Interviewer: The target is the ribonuclease P protein component from Candidatus Magasanikbacteria, possibly just one domain of it: MLTDQYRLKKVRDFNMLMERGRWAGGALFTVKWLKLADPGIRLPKAIGAGPELKKFIEQLRFAFVVGLKVSKKAVERNRLKRQMREVVRLMIKDGRVKSGFYVMVVAKGEALGKEYGKIEKEIEGLLKRIGVAS

The starting design is a 66-residue minibinder: EEEEELDEETIEFLMEFFAEFVDYVFDYFKERGLEDALYLGDENEEANELAQEAWEEFLEIYLNED

The two are predicted to dock like this:
């Protein structure tokens, strides 16, 4: 299970991601992602400088989205969400994910029913391509 | 208020909203014959600008339906 420190939960953070984040797509998933140290983004005024800024730009947070068009059955959507979270959890545990990003991972209909290994390969491939993973 | 953590029910609603948005973005690209650009577009500045335009259009539609 992915711990709370790695979850997007604040309105501000979702707004930053949606307004300034970049897109990348794959066969099974799409990501919207934001590098927090990017000089082109406008930081919240409350962050300030020094230690608080460093703490902010070193965050790593994810959101996982499986919409109704993927499946109308909550059991299937929740199972897919759990698989997506598990991929990222293991990558973080193994030290393969860099800090300093907000990432939203969105499932496409093609992801439903795929075996875990294919889900893993697709998510890993996307995260490597955008520079979030190594 | 923007720094307030959302509760789980509100996060769930927001995730459904984002799922609809992603569908809108794919349709936006498809209508323009550019669906392949999103697959190749993590370094494609024009594709990312188009996706941001689609987001802004989707948000305008959503707010006007409320």
């Amino acid at each position: 299970m992915l711990t709370d420190q790695y979850r997007l939960k604040k309105v501000r953070d979702f707004n930053m991601l949606m307004e300034r984040g970049r897109w990348a797509g794959g066969a099974l998933f799409t990501v919207k992602w934001l590098k927090l140290a990017d000089p082109g983004i406008r930081l919240p005024k409350a962050i300030g400088a020094g230690p608080e800024l460093k703490k902010f730009i070193e965050q790593l947070r994810f959101a996982f989205v499986v919409g109704l068009k993927v499946s109308k059955k909550a059991v299937e959507r929740n199972r897919l969400k759990r698989q997506m979270r598990e991929v990222v959890r293991l990558m973080i545990k193994d030290g393969r994910v860099k800090s300093g990003f907000y990432v939203m991972v969105v499932a496409k209909g093609e992801a439903l029913g795929k075996e875990y290994g294919k889900i893993e390969k697709e998510i890993e491939g996307l995260l490597k391509r955008i520079g979030v993973a190594s | 208020e923007e720094e307030e953590e959302l509760d789980e029910e509100t996060i769930e609603f927001l995730m459904e909203f984002f799922a609809e948005f992603v569908d809108y973005v794919f349709d936006y690209f498809k209508e323009r014959g550019l669906e392949d650009a999103l697959y190749l577009g993590d370094e494609n500045e024009e594709a990312n600008e188009l996706a941001q335009e689609a987001w802004e259009e989707f948000l305008e539609i959503y707010l006007n339906e409320d």

Where does it sit?

Designer: Its first helix lies across a hydrophobic surface formed by the target's Phe14, Met18, Trp23, Val65, Met104 and Val106. Binder acids meet the surrounding Arg7, Lys9, Arg12, Arg22 and Lys69. All structures here are computed, and every binding outcome is judged from those models, not measured.

Interviewer: The first step changes binder aspartate 42 to asparagine and asparagine 48 to lysine. Loop residue Asp42 grazes target Arg22, while Asn48, in the third helix, rests against it and hydrogen-bonds to the target's Trp23 backbone. Would this variant bind less well?

Designer: Yes, less well, by prediction, and no reliable pose emerges. Removing an acid and adding a base near an arginine may be unfavourable, but the substitutions can't be separated.

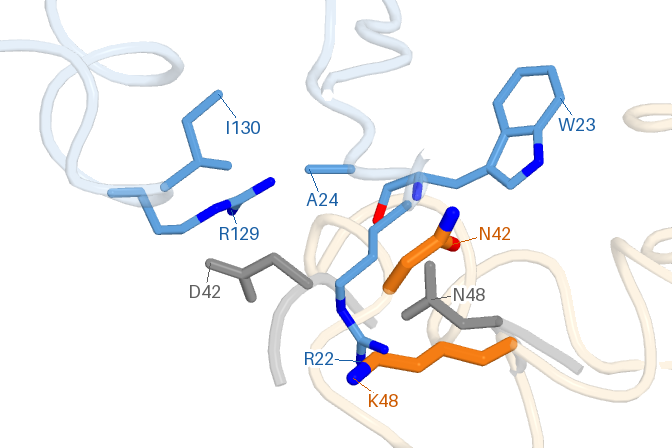
Aspartate 42 to asparagine and asparagine 48 to lysine, overlaid on the earlier pose near target Arg22 and Trp23, with old side chains gray, new ones orange and target residues blue. The close-ups each come from a single predicted structure, whose polar contacts are dashed; the description keeps to bonds found in a majority of the models.

Interviewer: Next, in the first helix, leucine 14 to tryptophan and methionine 15 to valine. Both originals touch target Phe14, and Met15 also reaches target Val65. What happens to binding?

Designer: It likely goes down, and the model can't place the binder with confidence. Tryptophan may crowd the patch, or valine may underfill it.

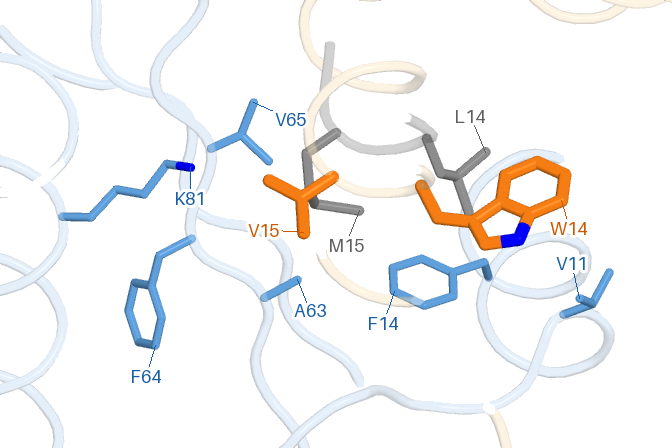
Leucine 14 to tryptophan and methionine 15 to valine, near target Phe14 and Val65.

Interviewer: What's the verdict on glutamate 16 to glutamine with asparagine 48 to glutamine? Glu16 leans on target Leu68, and Asn48 meets target Arg22 and Trp23.

Designer: Favourable: predicted binding improves, and this becomes the baseline. Gln16 hydrogen-bonds to the target backbone at Val66 and Leu68, while Gln48 keeps its backbone bond and adds packing against Trp23. Binder Glu12 gains a salt bridge to target Lys81, though binder Gln52 loses a hydrogen bond. Amides can donate to backbone carbonyls, which may help, but either substitution could be responsible.

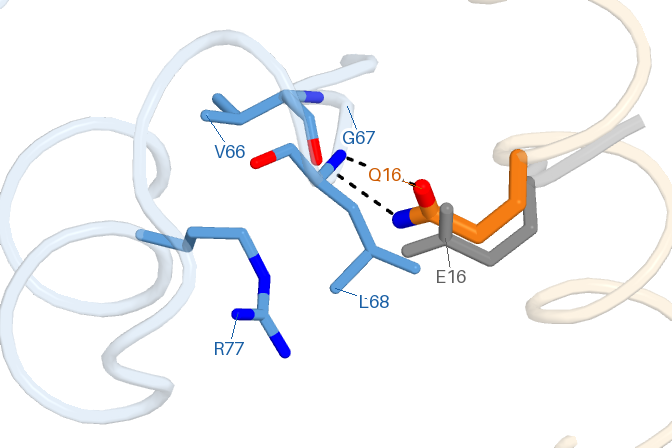
Glutamate 16 to glutamine, beside target Val66, Gly67 and Leu68.

Interviewer: In this baseline, Met15 touches target Phe14, Ala63 and Val65. Does methionine 15 to isoleucine reduce binding?

Designer: Yes, the prediction is that it does. Ile15 retains only Val65. A side chain that branches so near the backbone probably lacks the reach.

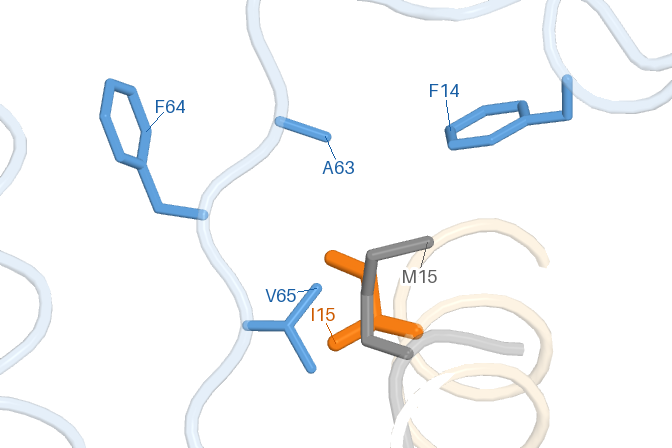
Methionine 15 to isoleucine, near target Phe14, Ala63 and Val65.

Interviewer: Ile11, early in that helix, lies against target Lys9. Would isoleucine 11 to tyrosine bind less well than the baseline?

Designer: No, it's predicted to bind about as well, and isn't kept. Tyr11 contacts target Arg7 and Phe14 and bonds to the Leu8 backbone, but binder Tyr39 loses its bond to target Arg129. Gains and losses may cancel.

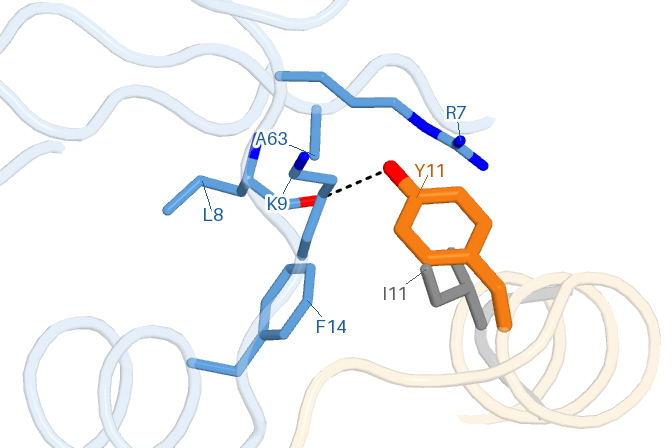
Isoleucine 11 to tyrosine, among target Arg7, Leu8, Lys9 and Phe14.

Interviewer: Asp42 now forms a salt bridge with target Arg22 and touches target Trp33. What happens with aspartate 42 to glutamate?

Designer: Binding likely stays put, so Asp42 remains. The longer acid moves its salt bridge to target Arg129, apparently an even trade.

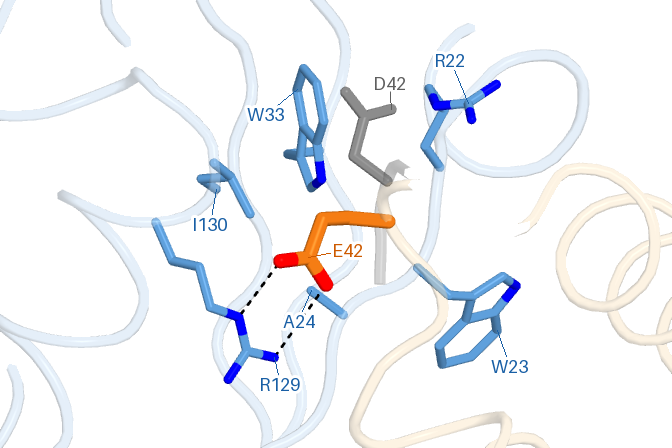
Aspartate 42 to glutamate, near target Arg22, Trp33 and Arg129.

Interviewer: Back to Met15, on target Phe14, Ala63 and Val65. What's the verdict on methionine 15 to leucine?

Designer: Neutral in the model, so methionine stays. Leu15 misses Ala63, and binder Glu2 lets go of target Arg12. But leucine holds both Phe14 and Val65, and reaching Phe14 may be what separates it from isoleucine.

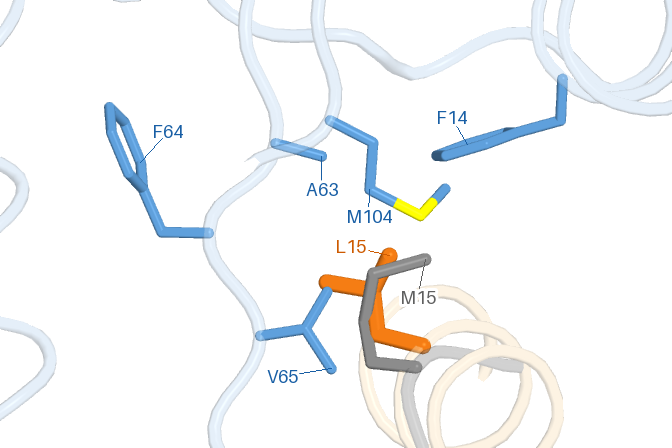
Methionine 15 to leucine, near target Phe14 and Val65.

Interviewer: Glu8, at the start of the first helix, pairs with target Arg7. Does glutamate 8 to leucine reduce binding?

Designer: Yes, computed binding drops. Leu8 finds no lasting partner. Binder Glu3 gains packing against target Arg12, but that seemingly can't replace the salt bridge.

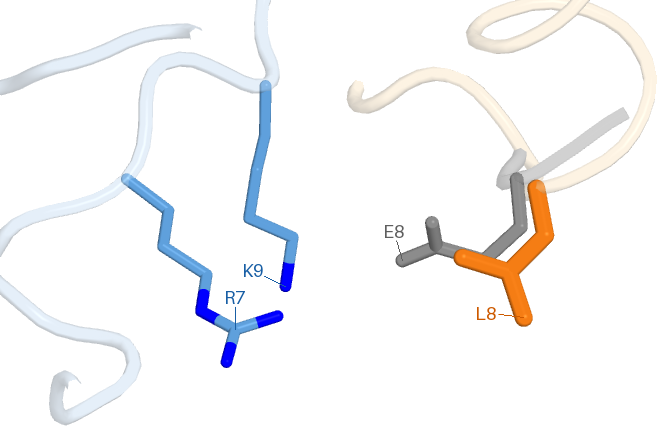
Glutamate 8 to leucine, near target Arg7 and Lys9.

Interviewer: Tyr39, in the second helix, covers target Gly25 and Gly26, and its backbone bonds to target Arg129. Would tyrosine 39 to glutamine bind less well?

Designer: No, about as well is the expectation, and the baseline stands. Gln39 keeps Gly25 and the backbone bond, though binder Asp23 loses its salt bridge to target Lys69. The ring appears dispensable.

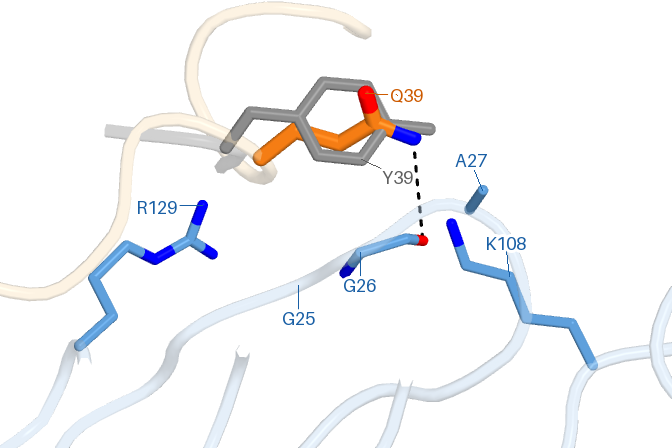
Tyrosine 39 to glutamine, beside target Gly25, Gly26 and Arg129.

Interviewer: Phe26, further along the first helix, sits against target Thr30 and Lys108. What happens with phenylalanine 26 to tyrosine?

Designer: Binding likely goes up, and Tyr26 joins the baseline. It no longer touches Lys108, but stays against Thr30 and now hydrogen-bonds to it. The added hydroxyl plausibly suits that polar neighbour.

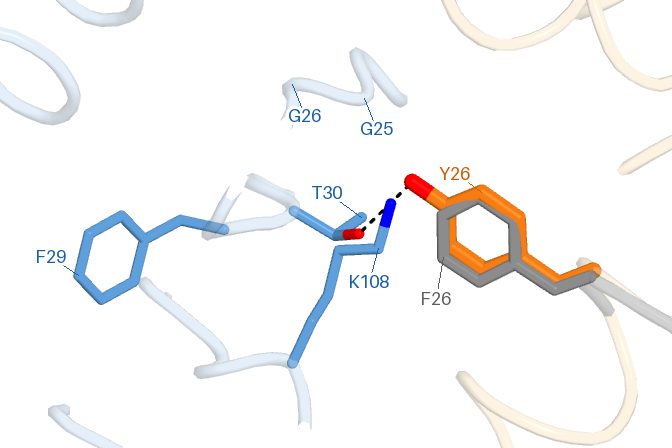
Phenylalanine 26 to tyrosine, near target Thr30 and Lys108.

Interviewer: Glu45, in the third helix, makes a salt bridge with target Arg22. What's the verdict on glutamate 45 to valine?

Designer: Unfavourable, with weaker predicted binding. Val45 has no persistent target contact. As at position 8, giving up a charge pair is the probable cost.

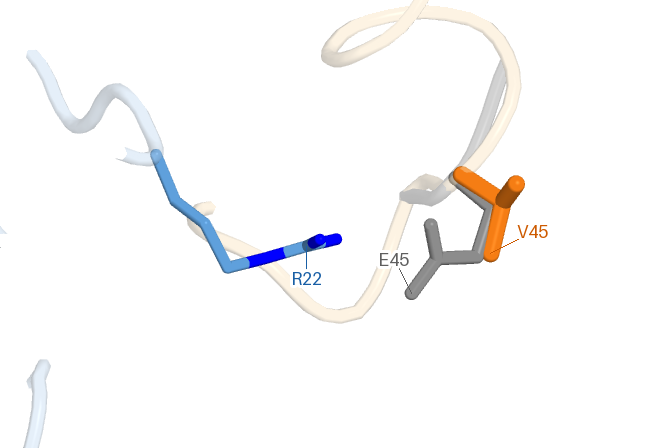
Glutamate 45 to valine, opposite target Arg22.

Interviewer: Val25, in the first helix, touches target Trp23. Does valine 25 to leucine reduce binding?

Designer: No, it's predicted to increase it, and Leu25 is carried forward. It touches the same tryptophan, while binder Gln48 stops packing there, so the contacts don't explain the gain. Leucine may fit the ring more closely or favour the helix.

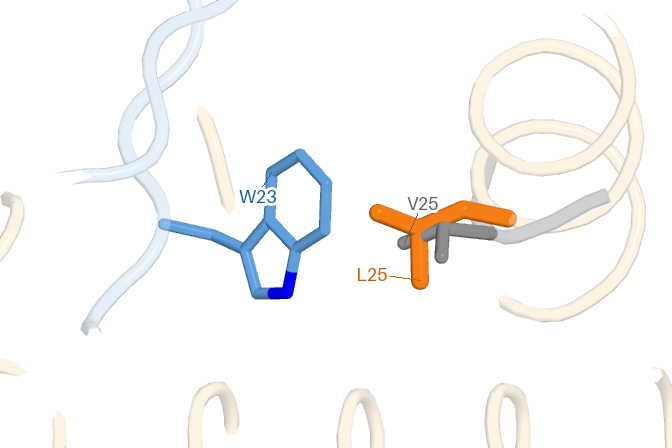
Valine 25 to leucine, against target Trp23.

Interviewer: Now isoleucine 11 to tyrosine again, with glutamate 43 to lysine. Ile11 touches target Lys9, and loop residue Glu43 has no regular partner. Would this bind less well?

Designer: No, it's expected to bind better, and both enter the baseline. Tyr11 lies against target Arg7 and Phe14, Lys43 makes no stable contact, and binder Glu5 slips off target Lys10. Tyrosine alone was neutral on an earlier baseline, so the source of the gain is unclear.

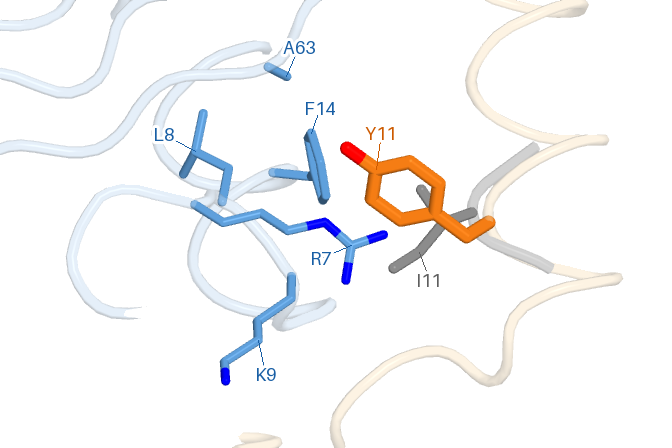
Isoleucine 11 to tyrosine, near target Arg7, Lys9 and Phe14.

Interviewer: Met15 still spans target Phe14 and Val65. What happens with methionine 15 to arginine?

Designer: Binding likely falls sharply, so Met15 stays. Arg15 keeps Val65, but both it and binder Leu14 lose Phe14, and its charge lands near target Arg7 and Lys81. Repulsion probably compounds the lost packing.

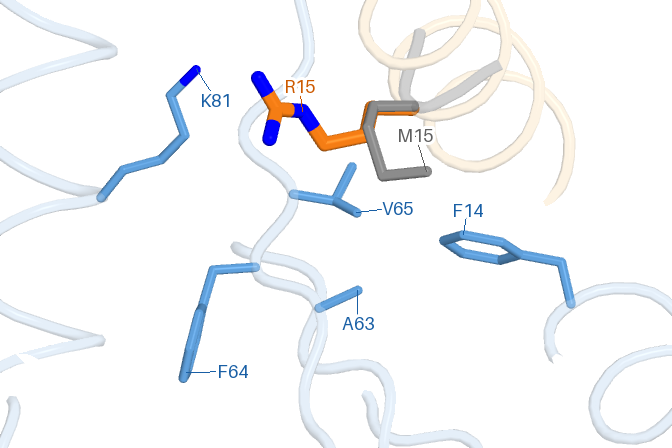
Methionine 15 to arginine, near target Phe14, Val65 and Lys81.

Interviewer: Phe21 and Ala51, from the first and third helices, both touch target Trp23. What's the verdict on phenylalanine 21 to arginine with alanine 51 to arginine?

Designer: Strongly unfavourable, with much weaker predicted binding and no dependable pose. Bulky, charged residues presumably disrupt the hydrophobic cradle around Trp23, though neither can be blamed alone.

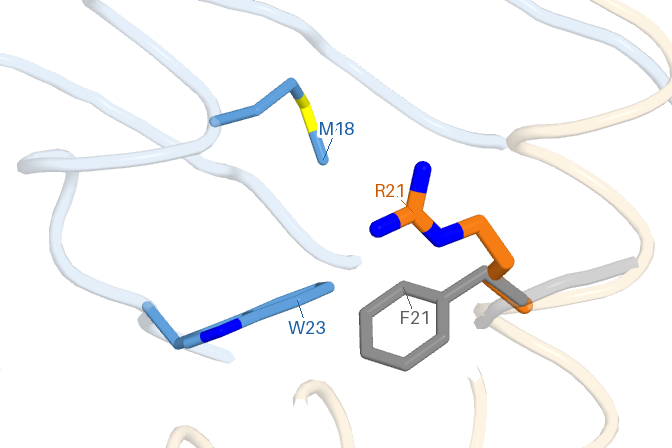
Phenylalanine 21 to arginine, near target Met18 and Trp23.

Interviewer: In the binder's opening loop, Glu3 pairs with target Arg12, and Glu4 only brushes target Lys9, Lys10 and Val11. Does glutamate 3 to aspartate with glutamate 4 to valine reduce binding?

Designer: No, modelled binding holds, and neither is kept. Asp3 bridges target Lys10 and Arg12, and Val4 bonds backbone to backbone with Val11, but binder Tyr11 leaves target Arg7. The extra contacts bring no evident net benefit.

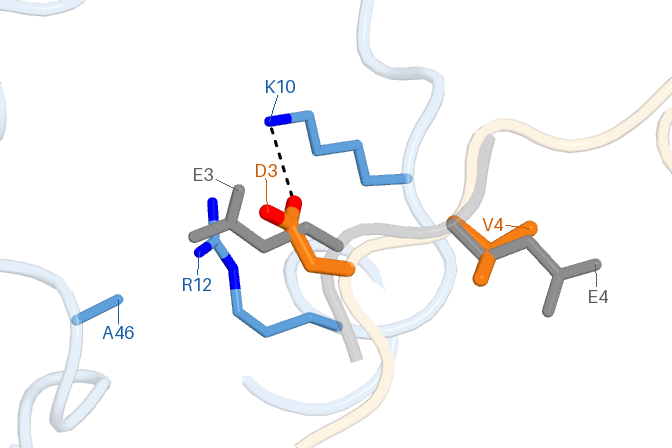
Glutamate 3 to aspartate and glutamate 4 to valine, near target Lys10 and Arg12.

Interviewer: Take glutamate 3 to aspartate with aspartate 42 to glutamate. The originals pair with target Arg12 and Arg22, respectively. Would that bind less well?

Designer: No, about as well in the prediction, leaving the baseline unchanged. Asp3 keeps Arg12, and Glu42 again turns to target Arg129. Either acid seems to serve at both positions.

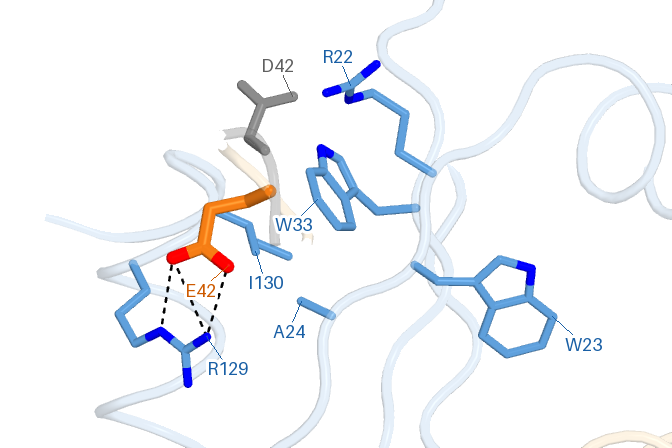
Aspartate 42 to glutamate, among target Arg22, Trp33 and Arg129.

Interviewer: What happens with glutamate 4 to valine and glycine 41 to alanine? Both are loop residues, Glu4 skimming target Lys9 to Val11 and Gly41 skimming target Trp23 and Ala24.

Designer: Binding likely stays level, and neither is adopted. Both remain peripheral, which may explain it, while binder Asp42 exchanges target Arg22 for Arg129.

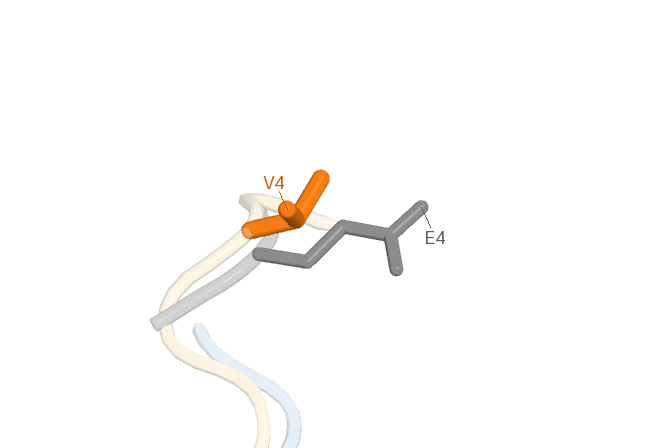
Glutamate 4 to valine, with no target residue near enough to draw.

Interviewer: Which design comes out best?

Designer: The one carrying Tyr11, Gln16, Leu25, Tyr26, Lys43 and Gln48. It has a confidently modelled interface and is predicted to bind far better than the start: EEEEELDEETYEFLMQFFAEFVDYLYDYFKERGLEDALYLGDKNEEAQELAQEAWEEFLEIYLNED

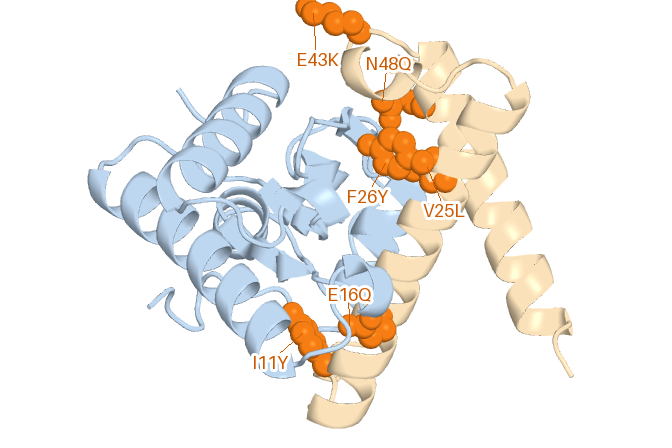
The final complex, with the target pale blue, the binder pale orange and side chains that differ from the start as orange spheres.

Interviewer: So what does this target want from a binder?

Designer: The predictions favour a hydrophobic centre. Binder position 15 needs methionine or leucine to span target Phe14 and Val65, alongside binder Leu14 and Phe18, while binder Phe21, Val22, Leu25 and Ala51 surround target Trp23. At the edges, they favour tyrosine at 26 for target Thr30 and, as a pair, glutamines at 16 and 48 for the target's backbone. Acids belong at 8 and 45, facing target Arg7 and Arg22, while 3 and 42 accept either acid. The models argue against hydrophobic replacements at 8 and 45, isoleucine at 15, and above all arginine in the hydrophobic centre.